# Side-chain edits in a minibinder against a Frondihabitans restriction endonuclease

The starting design was an 85-residue minibinder, modelled with a helix and a strand lying against a restriction endonuclease, or possibly one domain of it, from an unclassified Frondihabitans.

Target sequence: MAMGDSSNSSSGMQFRSGVVDFLEASGVPVERVKSPGRFKLSEAISEDRPRGDIQGVEGWVINTRARPLNTIAQGDDEAKRDAEHDGAPYAATIWRRPGGKLKDSLVVLDISAFSDLLRRDLERVEL

Starting binder sequence: HEEEFEEEGGGGNTVTLRSRRDGDDMDRLARFVYRNVRHIVDNLDDVELYDLDDGYYMAQVRVPKSKRKAMRRAFRRVAEDIRRQ

The binder's second strand, with the loop residues at either end, formed backbone hydrogen bonds to target Gly37, Phe39 and Leu41. Its first helix covered target Phe39, Leu41, Ala44 and Ile45. Salt bridges joined binder Asp27 to target Arg49 and Arg51, binder Glu48 to target Arg38, and binder Asp53 to target Arg16.

None of these binders was made or assayed, so every structure and outcome is a computed prediction. Each candidate was derived from, and compared with, the best design up to that point, called the working design.

## 1. D22E and Y50W

Binder Asp22, in a loop, had no steady contact, while Tyr50, in the second strand, rested against target Arg38. Editing them to glutamate and tryptophan left predicted affinity about level, and neither edit was kept. Trp50 reached target Met13 as well as Arg38, but the extra contact brought no evident advantage.

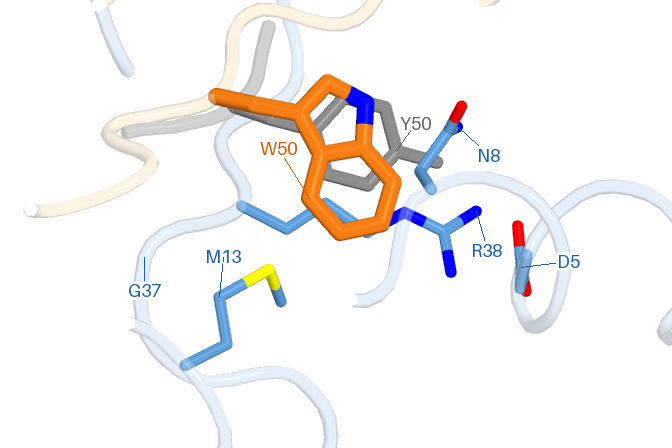
Y50W near target Met13, Gly37 and Arg38, with the old side chain gray, the new one orange and target residues blue. Here and below, any dashes link polar atoms that lie close in one sampled model; the text counts only contacts that most of the models share.

## 2. M26Q and R31Y

In the binder's first helix, Met26 lay against target Phe39 and Arg31 grazed target Ile45. With glutamine and tyrosine in their places, the candidate scored far below the working design and could not be placed reliably on the target. A polar amide may be a poor partner for Phe39, although Tyr31 could also have been responsible.

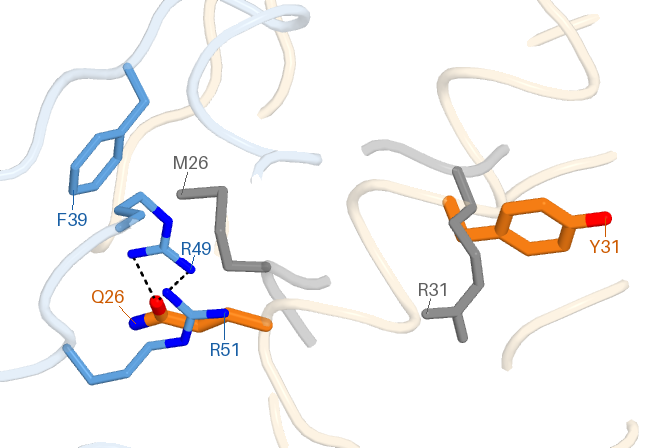
M26Q and R31Y, shown with target Phe39, Arg49 and Arg51.

## 3. D22P and L49R

Proline replaced the binder's non-contacting Asp22, and arginine replaced Leu49, which touched target Ala44 and shared a backbone hydrogen bond with target Phe39. Predicted binding was far worse, and the binder's position became uncertain. Forcing a charge into this nonpolar patch is a plausible cause, though proline may also have distorted its loop.

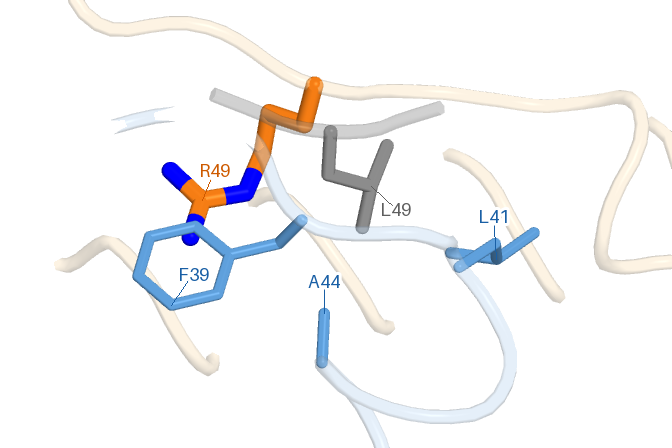
L49R beside target Phe39, Leu41 and Ala44.

## 4. R18T

Arg18, in the binder's first strand, had no lasting contact with the target. Threonine there was predicted to be harmless but no improvement, and was not adopted. It made no steady contact either, and binder Asp53 lost its salt bridge to target Arg16 without apparent cost.

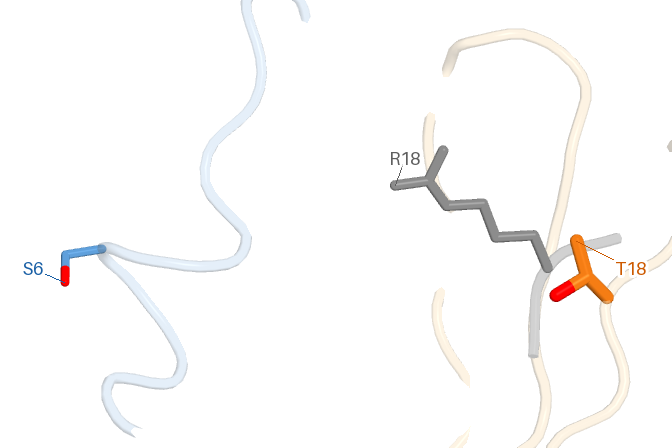
R18T with target Ser6.

## 5. Y34V and L52E

Binder Tyr34, in the first helix, covered target Leu41 and Ile45, while loop residue Leu52 only brushed target Gly12, Met13 and Arg16. With valine at 34 and glutamate at 52, the modelled interface improved, and this candidate became the working design.

Val34 kept both hydrophobic partners, and Glu52 settled against Met13. Elsewhere, binder Leu49 gained contact with target Leu41, Asp53 with target Met13, and Asp45 with the backbone of target Ser42. An acidic residue may suit this arginine-rich neighborhood, but the comparison did not separate the edits.

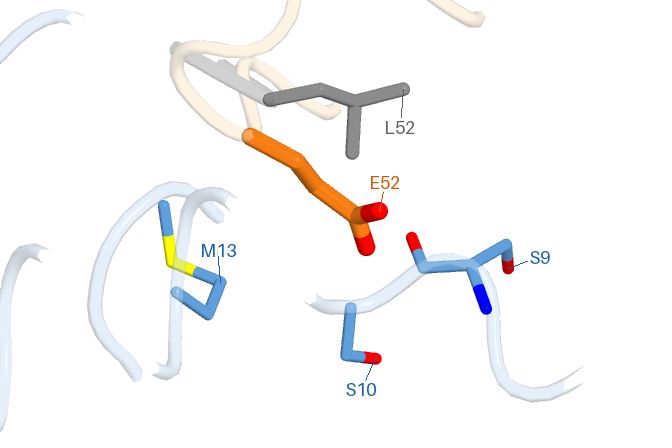
L52E near target Ser9, Ser10 and Met13.

## 6. Y50F and E52N

This candidate removed the hydroxyl from binder Tyr50, which leaned on target Arg38, and put asparagine in place of Glu52, which touched target Met13. Predicted affinity was far lower, and no dependable binding arrangement emerged. Either edit could have been the cause.

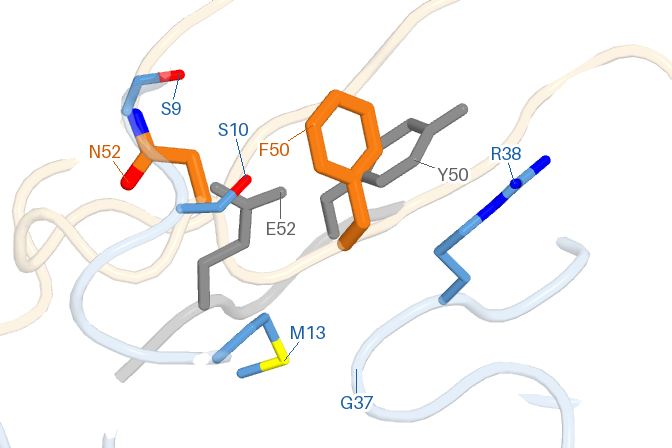
Y50F and E52N, overlaid on the earlier design's pose, with target Ser10, Met13 and Arg38.

## 7. E52N

Here the binder's Glu52, against target Met13, was the only residue edited. The candidate again scored far below the working design and lacked a reliable placement. E52N was therefore enough to account for the preceding result, perhaps because asparagine is both shorter than glutamate and uncharged.

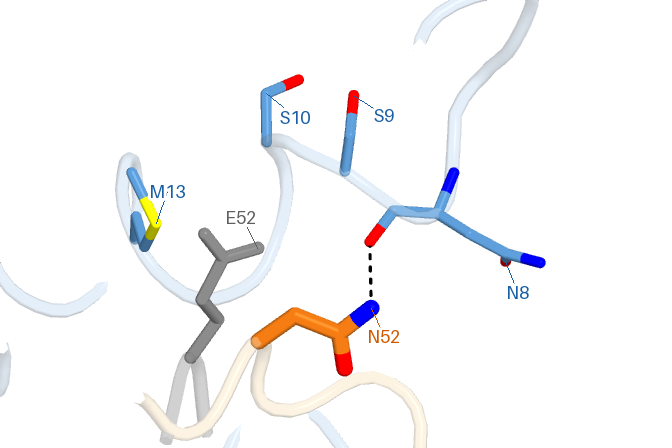
E52N with target Asn8, Ser9, Ser10 and Met13.

## 8. D25L and D53Q

Binder Asp25, in a loop, scarcely reached target Arg81. Binder Asp53 formed salt bridges with target Arg16 and Arg65 and hydrogen bonds with Thr64 and Ala66, despite lying near the target's own Asp53. With leucine at 25 and glutamine at 53, the design was predicted to bind worse.

Leu25 found no steady partner. Gln53 kept the hydrogen bonds and added one to target Asp53, but lost the salt bridges. Those bridges may have outweighed the repulsion between the aspartates, although D25L could have contributed.

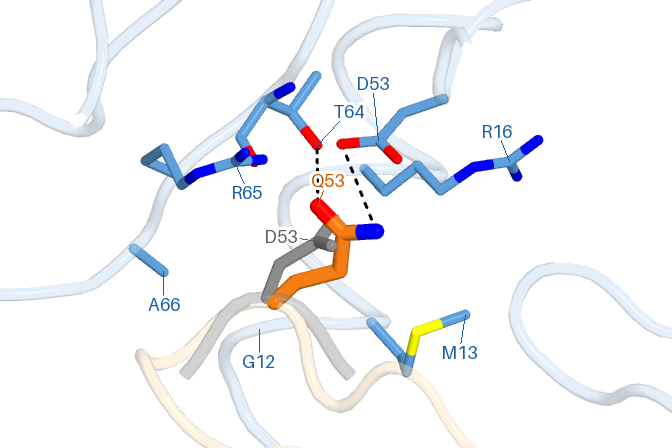
D53Q among target Arg16, Asp53, Thr64, Arg65 and Ala66.

## 9. V34Y

Binder Val34, in contact with target Leu41 and Ile45, was returned to tyrosine. Predicted affinity was essentially unchanged, and valine stayed. Tyr34 touched the same residues, while binder Asp45 lost its hydrogen bond to the backbone of target Ser42. This reversal suggested that the gain in candidate 5 came mainly from L52E.

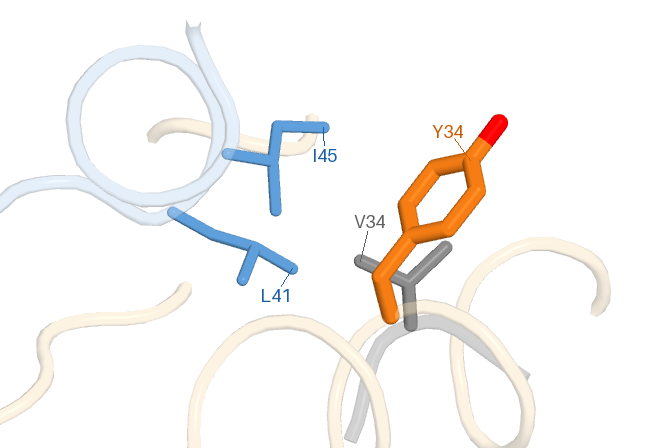
V34Y against target Leu41 and Ile45.

## 10. M26F and Y50F

Phenylalanine replaced both binder Met26, which touched target Phe39, and Tyr50, which touched target Arg38. The candidate scored above the working design and took its place.

Phe26 reached target Ala44 and Arg49 as well as Phe39, while Phe50 stayed against Arg38. Binder Arg21 gained a salt bridge with target Glu78, though it also approached the like-charged Arg67. Fuller coverage by the ring at 26 is a reasonable explanation, but neither edit was tried alone.

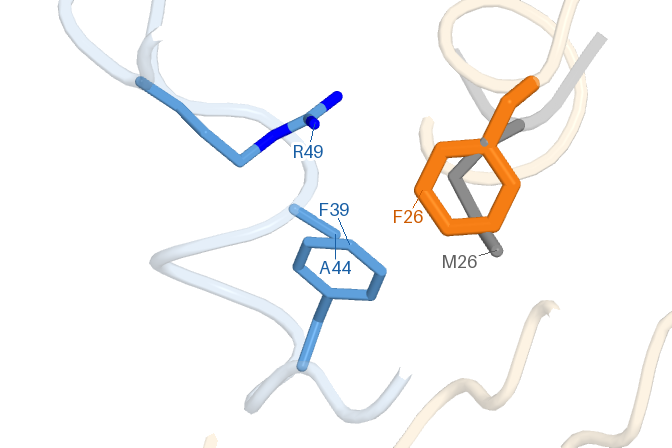
M26F with target Phe39, Ala44 and Arg49.

## 11. R18Q and D51M

Binder Arg18, free of steady contacts, became glutamine, and loop residue Asp51, hydrogen-bonded through its backbone to target Gly37, became methionine. The modelled interface deteriorated sharply.

Gln18 remained unengaged. Met51 kept the backbone bond and lay against target Gly37 and Phe39, while binder Glu48 lost a salt bridge to target Lys40. Since position 18 had tolerated threonine, the likelier cause was D51M, possibly through loss of negative charge near a basic surface.

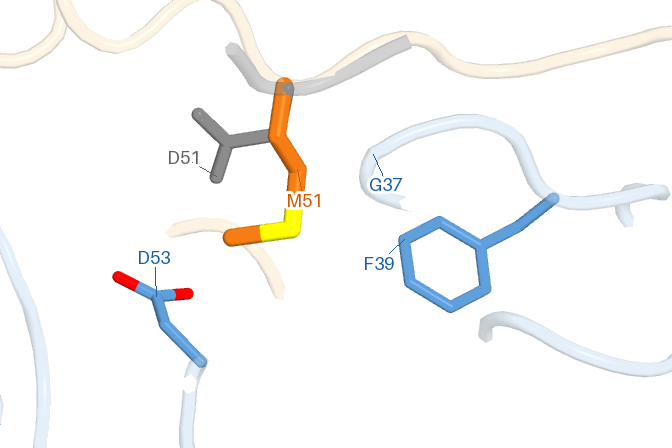
D51M near target Gly37, Phe39 and Asp53.

## 12. D22S

Binder Asp22, by now in marginal contact with target Gln74, was edited to serine. Predicted affinity was higher, and the edit entered the working design. Ser22 had no steady partner, so the contacts did not explain the gain.

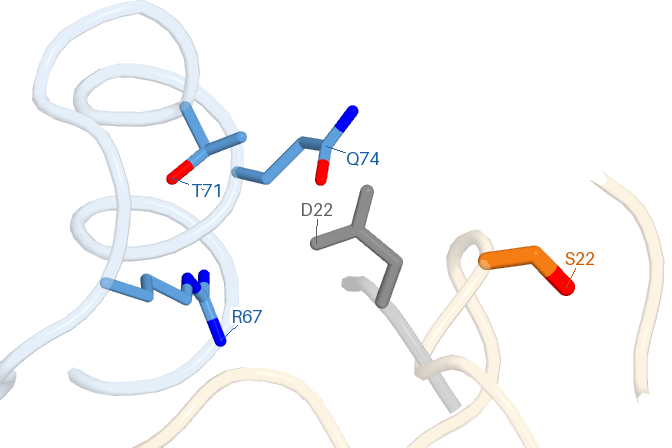
D22S with target Arg67, Thr71 and Gln74.

## 13. E52N

In the updated working design, binder Glu52 hydrogen-bonded to target Ser10 and touched Met13. Asparagine in its place was predicted to be very harmful. Asn52 lost both partners and lay against target Asn8 instead. The neighboring binder Asp53 lost its Met13 contact and its hydrogen bond to target Thr64, suggesting that Glu52 helped position the whole loop.

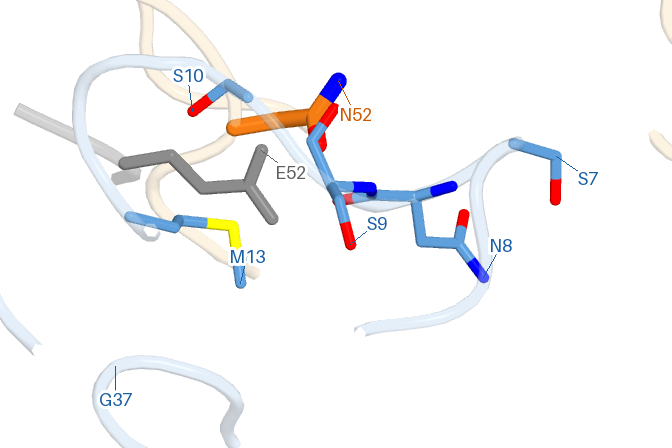
E52N near target Asn8, Ser10 and Met13.

## 14. V34Y and E52N

Tyrosine replaced binder Val34, over target Leu41 and Ile45, and asparagine replaced Glu52, beside target Ser10 and Met13. The candidate was predicted to bind worse.

Tyr34 preserved its contacts, but Asn52 held none steadily. Binder Asp53 gained contacts with target Arg65 and Ala66 while losing Met13 and the Arg16 salt bridge. Because V34Y had been neutral alone, E52N probably caused the decline.

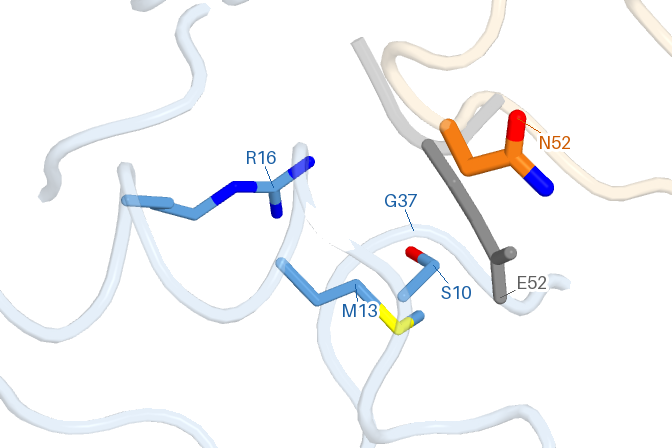
E52N with target Ser10, Met13, Arg16 and Gly37.

## 15. D25S and E52N

Binder Asp25, now salt-bridged to target Arg81, became serine, and Glu52, which engaged target Ser10 and Met13, became asparagine. Predicted affinity was lower. Ser25 made no steady contact, and Asn52 kept Met13 but not the Ser10 hydrogen bond. Since E52N alone had done more damage, the cost of losing the Arg81 bridge could not be judged.

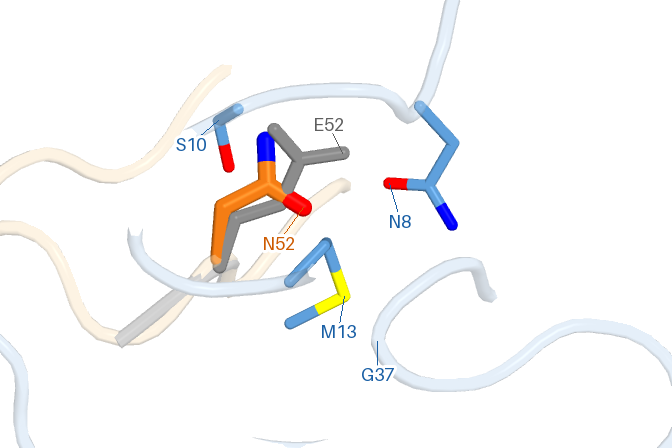
E52N beside target Asn8, Ser10, Met13 and Gly37.

## 16. L49I and E52N

Binder Leu49, bonded to the backbone of target Phe39 and touching Leu41 and Ala44, became isoleucine. Glu52, next to target Ser10 and Met13, became asparagine. This candidate scored far below the working design.

Ile49 retained leucine's contacts, whereas Asn52 only skimmed target Asn8 and Ser9. Binder Asp51 lost its backbone bond to target Gly37, and Asp53 its bridge to target Arg16. The losses clustered around position 52, pointing to E52N without clearing L49I.

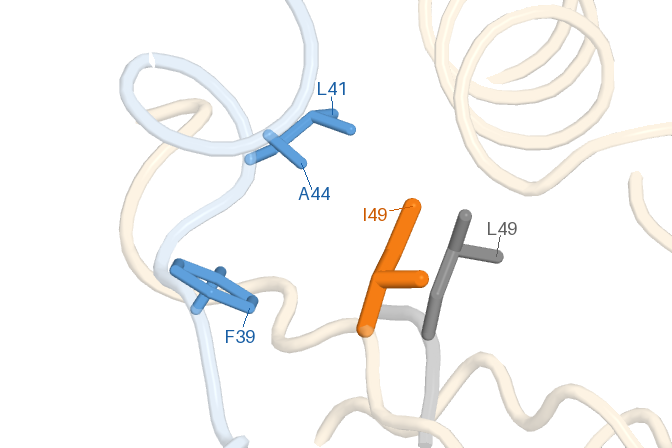
L49I against target Phe39, Leu41 and Ala44.

## 17. S19Q and R31E

Binder Ser19, a first-strand residue without steady contacts, became glutamine, and Arg31, just touching target Ile45, became glutamate. The modelled interface deteriorated greatly.

Neither position changed its contacts, yet binder Glu52 lost Met13 and bonded to target Ser10 through its backbone instead, and binder Asp53 no longer rested against target Thor64's side of the site as before. The effect appeared indirect and could not be assigned to either edit.

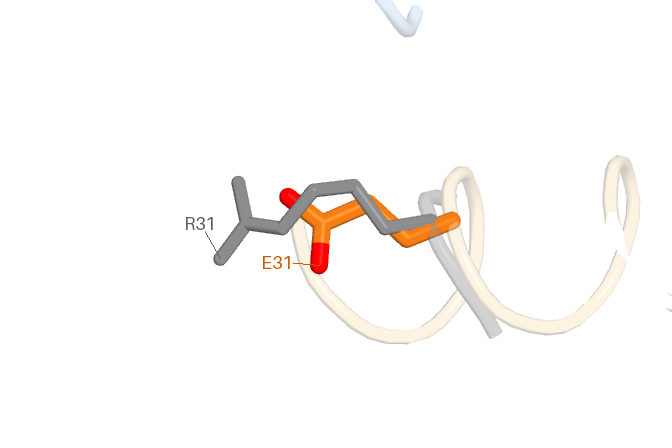
R31E, with no target residue near enough to be drawn.

## The final design and the target's preferences

The best design was candidate 12, carrying D22S, M26F, Y34V, Y50F and L52E. It was predicted to bind far better than the starting design, with a confidently modelled interface.

Final binder sequence: HEEEFEEEGGGGNTVTLRSRRSGDDFDRLARFVVRNVRHIVDNLDDVELFDEDDGYYMAQVRVPKSKRKAMRRAFRRVAEDIRRQ

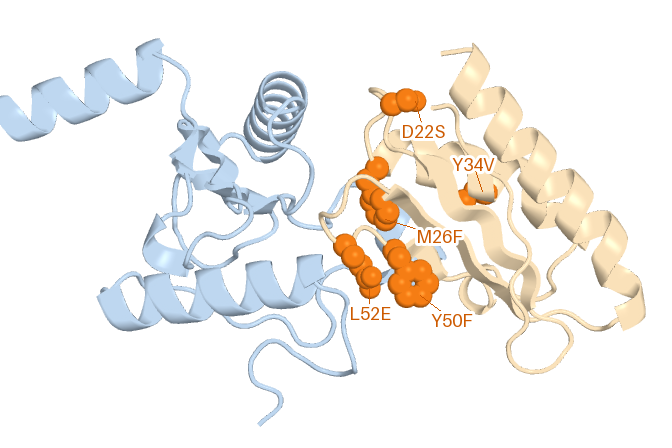
The final complex, with the target pale blue, the binder pale orange and side chains that differ from the start as orange spheres.

The predictions favored a nonpolar center, with binder Phe26, Ala30, Val33, Val34, Leu44, Val47 and Leu49 covering target Phe39, Leu41, Ala44 and Ile45, and backbone hydrogen bonds at binder positions 47, 49 and 51. Valine and tyrosine served about equally at 34, and each aromatic tried at 50 could rest against target Arg38.

Around this center, the favored design presented acidic side chains to target arginines: Asp25 to Arg81, Asp27 to Arg49 and Arg51, Glu48 to Arg38, and Asp53 to Arg16 and Arg65. The best-supported single preferences were glutamate at 52, beside target Ser10 and Met13, and serine over aspartate at 22.

The predictions argued most clearly against asparagine at 52. Less certainly, because the edits came in pairs, they disfavored glutamine at 26, arginine at 49, loss of the acids at 51 or 53, and S19Q combined with R31E.